User: The target is a type II toxin-antitoxin system VapC family toxin from a Verrucomicrobiae bacterium.

Target sequence: MEGTFRRRIDEGNPVGDMTLIDTNILIDIWTQDPNWYQWSSGEFGNCLAAGEVAINPVIAAELSLGFSSETDFQSALALANLIRLDLPFGASFRAGEAYKIYRKRGGRKTSTLPDFFIGAHAELSGIPILTRNPSGFQTYFPRVALISPKLVPAPETTRP

Starting nanobody, numbered sequentially: QVQLQESGGGLVQAGGSLRLSCTYSGQRGNLVGSGWFRQAPGKERETVATIRANAEFQQYADAVKGRFTISRDNAKDTVYLEMNSLKPEDTAVYYCASVPGARTLDWSPNWGQGTQVTVSS

Predicted structure:
């Protein structure tokens, strides 16, 4: 029964199958969110079956708020089977550009947002983002592939 | 509160085998992941192997790949670490840990008290 980790679905290059996850995916799973647990845990599992699932320092910092010690934090990340990527320095300018666009659109935050670093990292590295909140990434990083829930329009519309 | 109890440690000759067991009790069924960690004297605690409850994904430190196997028996609430081809550098206190799917924002792992593994040359 121990061949499971060796039977990855596509058996392709792990770097090519890597997915960067938004912080809320793990929060949904760990807190068993009543609205999002099923979707987030299902998609997280699909990403692990297809390849590797990664976080970066911005995502890790947001996750750290749920822990009382660094040792417990590092161990929980290991238990979740996550790959830890450095934030590439080359993402810095693109994150700043996203912030400029945000301010031109009337955004009121006075500092660069975490999602801009996440989007810039994914764009530079050519890897998709798993997120349940696609709109910001669609707006500021339209070329980044997103694994996200389908929008369900108001009751006047049905899906196949 | 989940409690973890390790067993199966001891003294073994190089090349030998041991099987560690980690039995958990209390609230169960929501464990996101389980794993084994080790800490040798003067070294930092390091990951040895991890296993997810619902996907059966397993990961191993490079130093133990091919020699150690992690497995899980949910009917017995037990996670195992089968250690084969043991080397003196595997000598450490081995700890099991788990992250339950708690409804609180405190996601800290639950830790066992540790079991000593000593591999003589």
């Amino acid at each position: 029964m121990e061949g499971t980790f060796r039977r990855r679905i596509d058996e392709g290059n792990p770097v090519g199958d890597m997915t960067l996850i938004d912080t809320n995916i793990l929060i949904d799973i760990w807190t068993q969110d009543p609205n999002w647990y099923q979707w987030s845990s299902g998609e997280f599992g699909n990403c692990l079956a297809a390849g590797e699932v990664a976080i970066n320092p911005v995502i890790a910092a947001e996750l750290s708020l749920g822990f009382s010690s660094e040792t417990d934090f590092q161990s929980a990340l290991a238990l979740a089977n996550l790959i830890r990527l450095d934030l590439p320095f080359g993402a810095s300018f693109r994150a700043g550009e996203a912030y400029k666009i945000y301010r031109k659109r009337g955004g009121r935050k006075t500092s660069t947002l975490p999602d801009f670093f996440i989007g810039a990292h994914a764009e530079l590295s050519g890897i998709p983002i798993l997120t349940r909140n696609p709109s910001g990434f669609q707006t500021y990083f339209p070329r980044v592939a997103l694994i996200s829930p389908k929008l369900v329009p108001a009751p006047e519309t049905t899906r196949p | 509160q989940v409690q973890l109890q390790e067993s199966g440690g001891g003294l073994v000759q190089a090349g030998g085998s041991l099987r560690l067991s980690c039995t958990y009790s209390g609230q169960r069924g929501n464990l996101v992941g389980s794993g084994w960690f080790r800490q040798a004297p003067g070294k930092e605690r390091e990951t040895v192997a991890t296993i997810r409850a619902n996907a059966e994904f397993q990961q191993y430190a490079d130093a133990v790949k091919g020699r150690f196997t992690i497995s899980r028996d949910n009917a017995k609430d037990t996670v195992y670490l089968e250690m084969n081809s043991l080397k003196p550098e595997d000598t450490a206190v081995y700890y099991c840990a788990s992250v339950p799917g708690a409804r609180t924002l405190d996601w800290s792992p639950n830790w066992g008290q540790g079991t000593q593994v000593t591999v003589s040359s």

All structures and binding effects here are computed, so experiments could show otherwise.

The first trial puts valine in place of the binder's Gly35, which grazes target Leu79, and asparagine in place of Ala102, whose backbone hydrogen-bonds to target Trp30. Is that predicted to hurt binding?

Advisor: Yes, predicted binding suffers badly, and no reliable pose emerges. Position 35 may lack room for a side chain, but either mutation could be responsible.

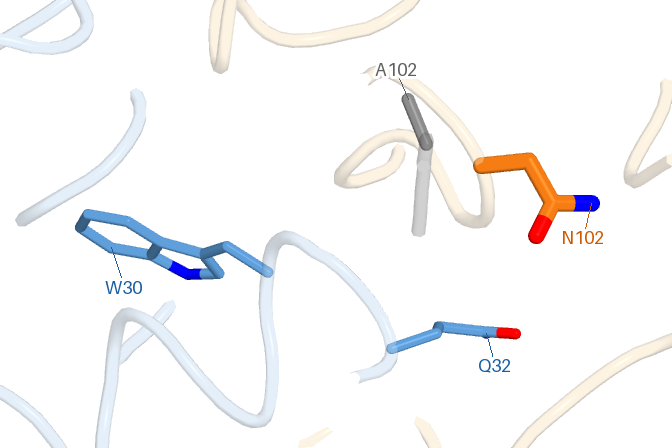
Asparagine in place of Ala102 near target Trp30 and Gln32, with the old side chain gray, the new orange and the target blue. Dashes in these pictures mark polar contacts in a single prediction; only those that persist from model to model count as bonds in the text.

User: Binder Val99, in CDR3, rests against target Trp30, Ala76 and Leu79. In which direction does leucine in its place push predicted binding?

Advisor: Upward, making this the new parent. Leucine touches the same residues, and its extra carbon probably fills this hydrophobic patch better.

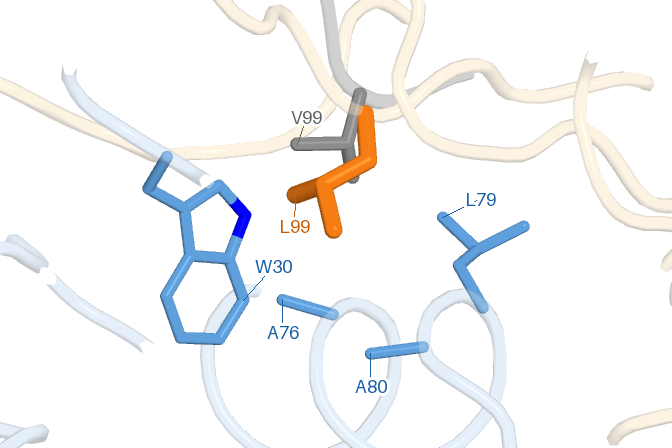
Leucine in place of Val99, with target Trp30, Ala76 and Leu79.

User: Take threonine in place of Val32, which touches target Ile29, and phenylalanine in place of Trp107, which meets target Ile27, Thr31, Gly66 and Phe67. Is that a predicted improvement?

Advisor: No, it scores on par, so the parent stays. Thr32 makes no lasting contact. Phe107 keeps those partners and a backbone hydrogen bond to Gly66, and adds target Trp30, so a smaller ring seems to suffice.

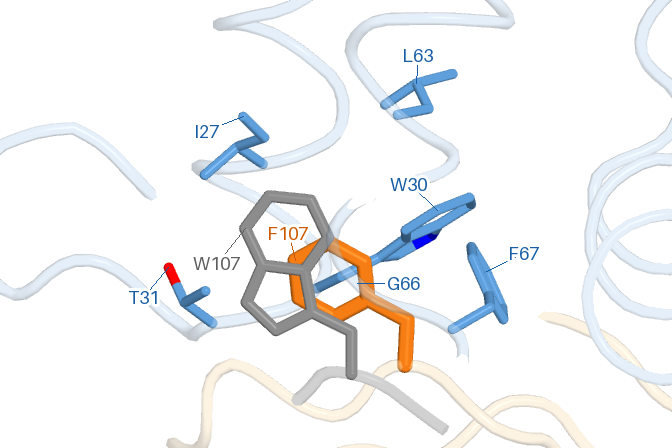
Phenylalanine in place of Trp107, with target Ile27, Trp30, Thr31, Gly66 and Phe67.

User: Up, down or flat: what is predicted for serine in place of that same Trp107, plus leucine in place of Gly101, which skims target Ile29, Trp30 and Gln32?

Advisor: Down. Leu101 settles against those residues and target Tyr37, but Ser107 retains only Phe67 and loses the Gly66 bond. Removing the ring probably costs more than the leucine supplies.

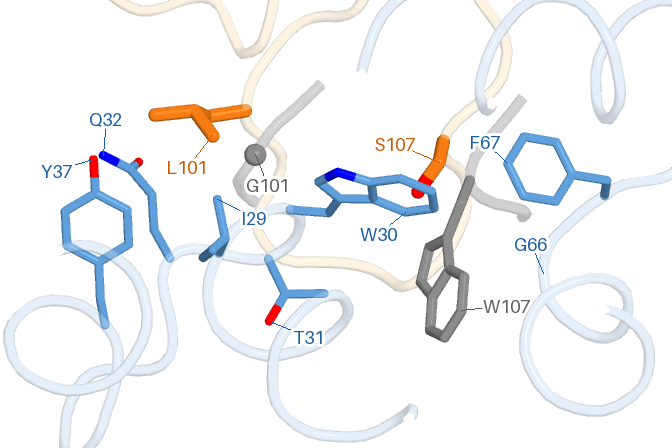
Serine in place of Trp107 and leucine in place of Gly101, with target Trp30, Gln32, Tyr37 and Phe67.

User: Tell me if predicted binding is compromised by phenylalanine in place of Gly35, beside target Leu79, with leucine in place of Pro100, which brushes target Trp30.

Advisor: Yes, severely, and the model finds no convincing pose. Crowding at 35 is again plausible, though losing proline could also loosen CDR3.

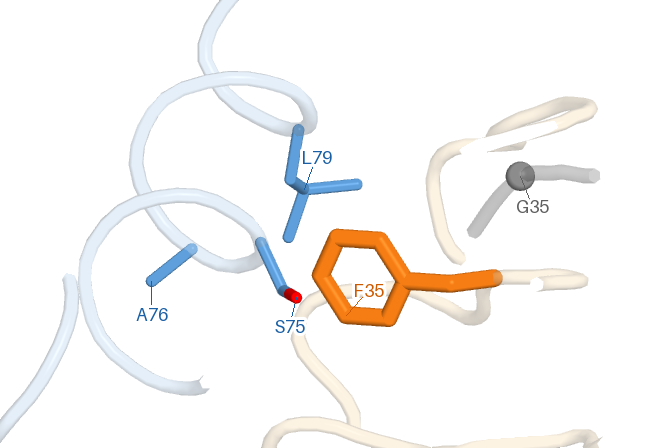
Phenylalanine in place of Gly35, with target Ser75, Ala76 and Leu79.

User: Would arginine in place of Leu99, on the target's Trp30, Ala76 and Leu79 patch, and proline in place of the lightly touching Gly101 hurt predicted binding?

Advisor: Yes, it falls steeply. Arg99 only grazes Leu79, and Pro101 has no stable contact. A charge likely suits this greasy patch poorly, and proline may distort the loop.

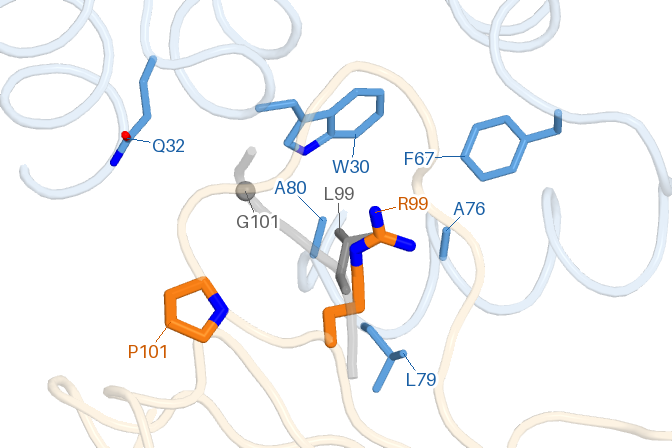
Arginine in place of Leu99 and proline in place of Gly101, with target Trp30, Gln32, Ala76 and Leu79.

User: Which way does the prediction move with tyrosine in place of Gly35, by target Leu79, and serine in place of Asp106, which skims target Gly66 and Ser68?

Advisor: Sharply downward, with no dependable pose. Valine, phenylalanine and tyrosine at 35 all share this result, suggesting a tight space, although each comes with another mutation.

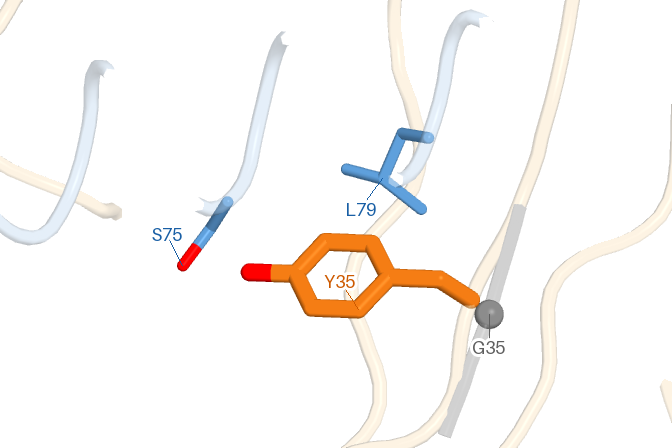
Tyrosine in place of Gly35, laid onto the parent's pose, with target Ser75 and Leu79.

User: Binder Thr50, in CDR2, touches target Leu79 and hydrogen-bonds to Asn81. Is leucine in its place, with histidine in place of Gly101 near target Gln32, expected to beat the parent?

Advisor: No, they are predicted level. Leu50 trades the hydrogen bond for contact with target Ala78. His101 bonds to the target's Ile29 backbone and meets Gln32 and Tyr37. Gains and losses may cancel.

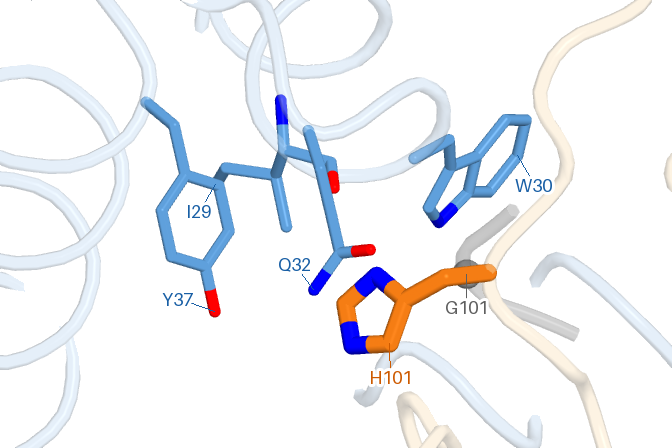
Histidine in place of Gly101, with target Ile29, Gln32 and Tyr37.

User: Up, down or flat for leucine in place of Phe57, which lies against target Leu48 and Ala49, and proline in place of Arg103, which brushes target Thr31?

Advisor: Flat, by prediction. Leu57 only skims target Leu48 and Asn81, and Pro103 still brushes Thr31. The ring at 57 may therefore contribute little.

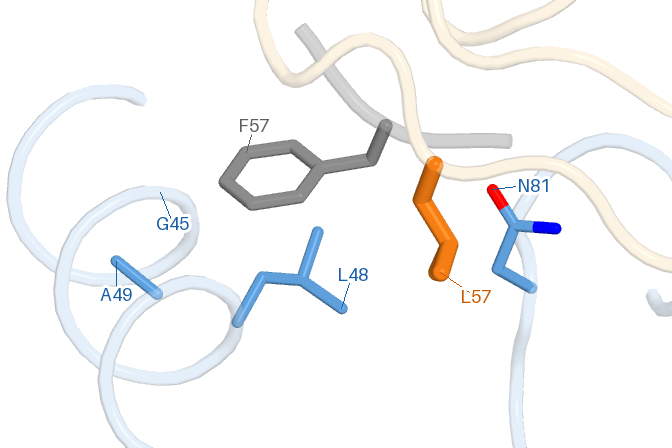
Leucine in place of Phe57, with target Leu48, Ala49 and Asn81.

User: Does serine alone in place of Gly101, with its faint contacts to target Ile29, Trp30 and Gln32, compromise predicted binding?

Advisor: No, it is intact, and the parent stays. Serine leans on Gln32, apparently too small a gain to matter.

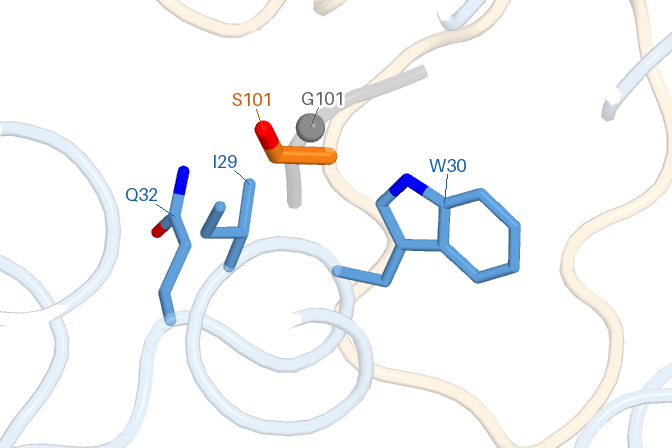
Serine in place of Gly101, with the old binder laid onto the new pose, near target Ile29, Trp30 and Gln32.

User: Consider arginine in place of Asp106, at the edge of target Gly66 and Ser68, with phenylalanine in place of Trp107, which spans target Ile27, Thr31, Gly66 and Phe67. Any predicted harm?

Advisor: No, predicted binding improves, and both mutations enter the parent. Phe107 exchanges Ile27 for Trp30 and keeps the Gly66 bond. Arg106 merely grazes Gly66, and binder Ser108 leaves target Asp72. These contacts don't clearly explain the gain, and neither mutation is tested alone.

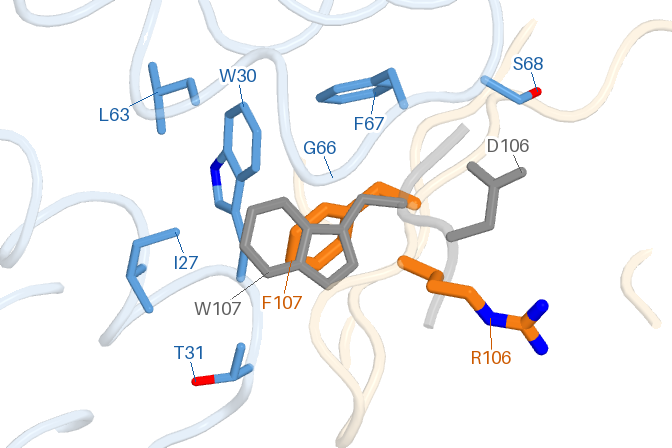
Phenylalanine in place of Trp107 and arginine in place of Asp106, with target Trp30, Gly66, Phe67 and Ser68.

User: Where does predicted binding go with tyrosine in place of Arg103, near target Thr31, and lysine in place of Pro109, which sits against target Asp72 and Ala76?

Advisor: Far downward. The binder shifts, Tyr103 lands on Ala76, and Lys109 finds no steady partner. Binder Arg45 gains a salt bridge to Asp72, but contacts with target Trp30, Ala78 and Leu79 are lost. Proline may be needed to seat the loop.

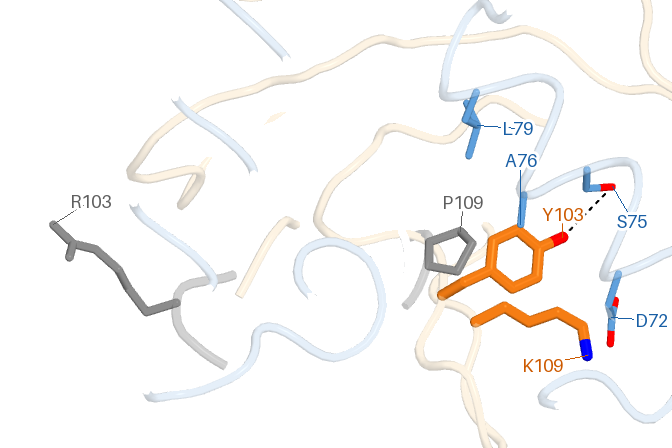
Tyrosine in place of Arg103 and lysine in place of Pro109, with the old binder laid onto the new pose, near target Asp72 and Ala76.

User: In this parent, Gly101 just brushes target Trp30. Is serine in its place a predicted improvement now?

Advisor: No, it comes out on par. Serine meets target Gln32, binder Arg103 bonds to that residue's backbone, and binder Leu105 reaches target Thr31. Extra contacts at this rim seem to add little.

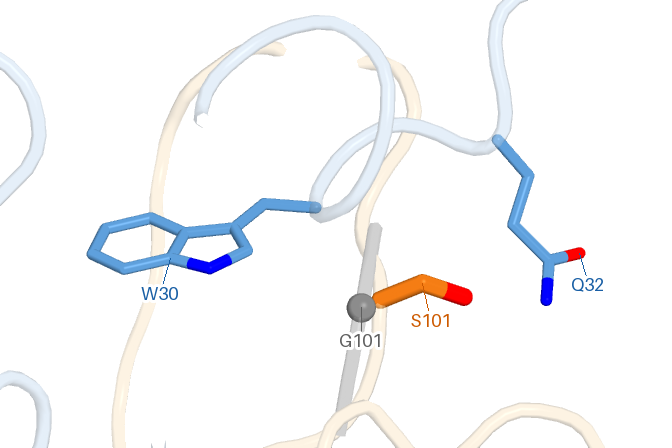
Serine in place of Gly101, with target Trp30 and Gln32.

User: Up, down or flat for phenylalanine in place of Gly33, which grazes target Leu79, and threonine in place of Leu105, which touches target Ile27?

Advisor: Down, in the prediction. Phe33 reaches target Ile29, Trp30, Phe44, Leu79 and Ala80, but the pose moves. Binder Val32 loses Trp30 and Ala80, Pro109 loses Ala76, and Thr105 only skims target Gly66. The ring may displace its neighbors, or the leucine may be missed.

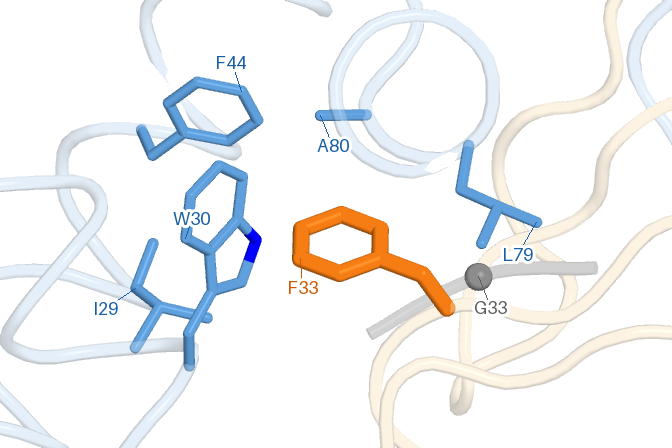
Phenylalanine in place of Gly33, with target Ile29, Trp30, Phe44, Leu79 and Ala80.

User: Tell me if predicted binding is compromised by tyrosine in place of Arg52, which touches target Phe44 and Leu48, with threonine in place of Ala53, which has no regular contact.

Advisor: It isn't; predicted binding strengthens, and this becomes the parent. Tyr52 nestles among target Ile29, Phe44, Leu79 and Ala80, while Thr53 hydrogen-bonds to target Tyr37. The pose adjusts, with binder Val32 gaining Ile29 and Gln32 and Leu99 losing Ala76. An aromatic ring plausibly suits this hydrophobic surface better than arginine, though the credit belongs to the pair.

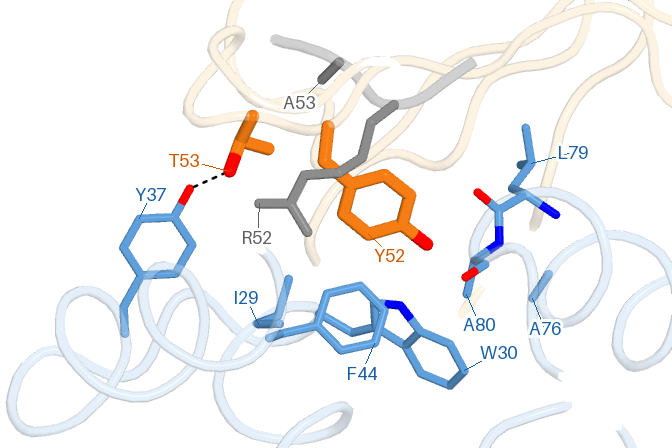
Tyrosine in place of Arg52 and threonine in place of Ala53, with target Ile29, Tyr37, Phe44, Leu79 and Ala80.

User: Which design is best overall, and what does this target want?

Advisor: That latest parent, carrying Tyr52, Thr53, Leu99, Arg106 and Phe107. It is predicted to bind far better than the start, with a confidently modelled interface.

Final sequence: QVQLQESGGGLVQAGGSLRLSCTYSGQRGNLVGSGWFRQAPGKERETVATIYTNAEFQQYADAVKGRFTISRDNAKDTVYLEMNSLKPEDTAVYYCASLPGARTLRFSPNWGQGTQVTVSS

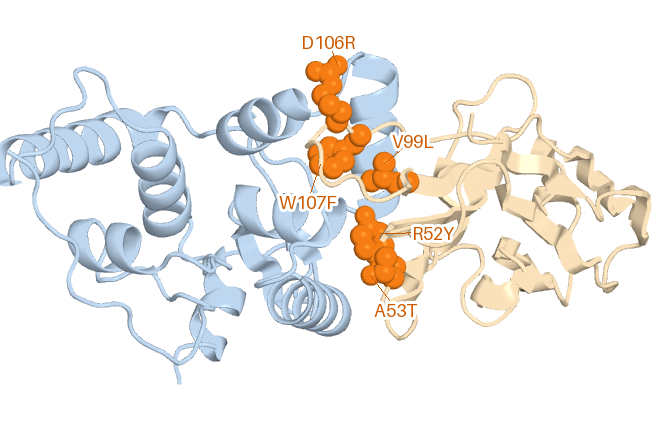
The final complex, with the target pale blue, the binder pale orange and side chains that differ from the start as orange spheres.

The predictions favor covering the target's hydrophobic surface around Ile29, Trp30, Phe44 and Leu79. On the binder, that means leucine at 99, the only gain traced to a single mutation, and tyrosine at 52 paired with threonine at 53, which bonds to target Tyr37. They also favor an aromatic ring at 107 against target Thr31, Gly66 and Phe67, best as phenylalanine beside Arg106, and proline at 109 against target Asp72 and Ala76. Backbone hydrogen bonds from binder 102 and 107 to target Trp30 and Gly66 persist in the best design.

Binder position 101 accepts serine without predicted benefit, and 57 appears forgiving. The changes to avoid, all inferred from paired mutations, are larger residues at Gly35, a bulky ring at Gly33, a positive charge at 99 or 109, and a small polar residue at 107.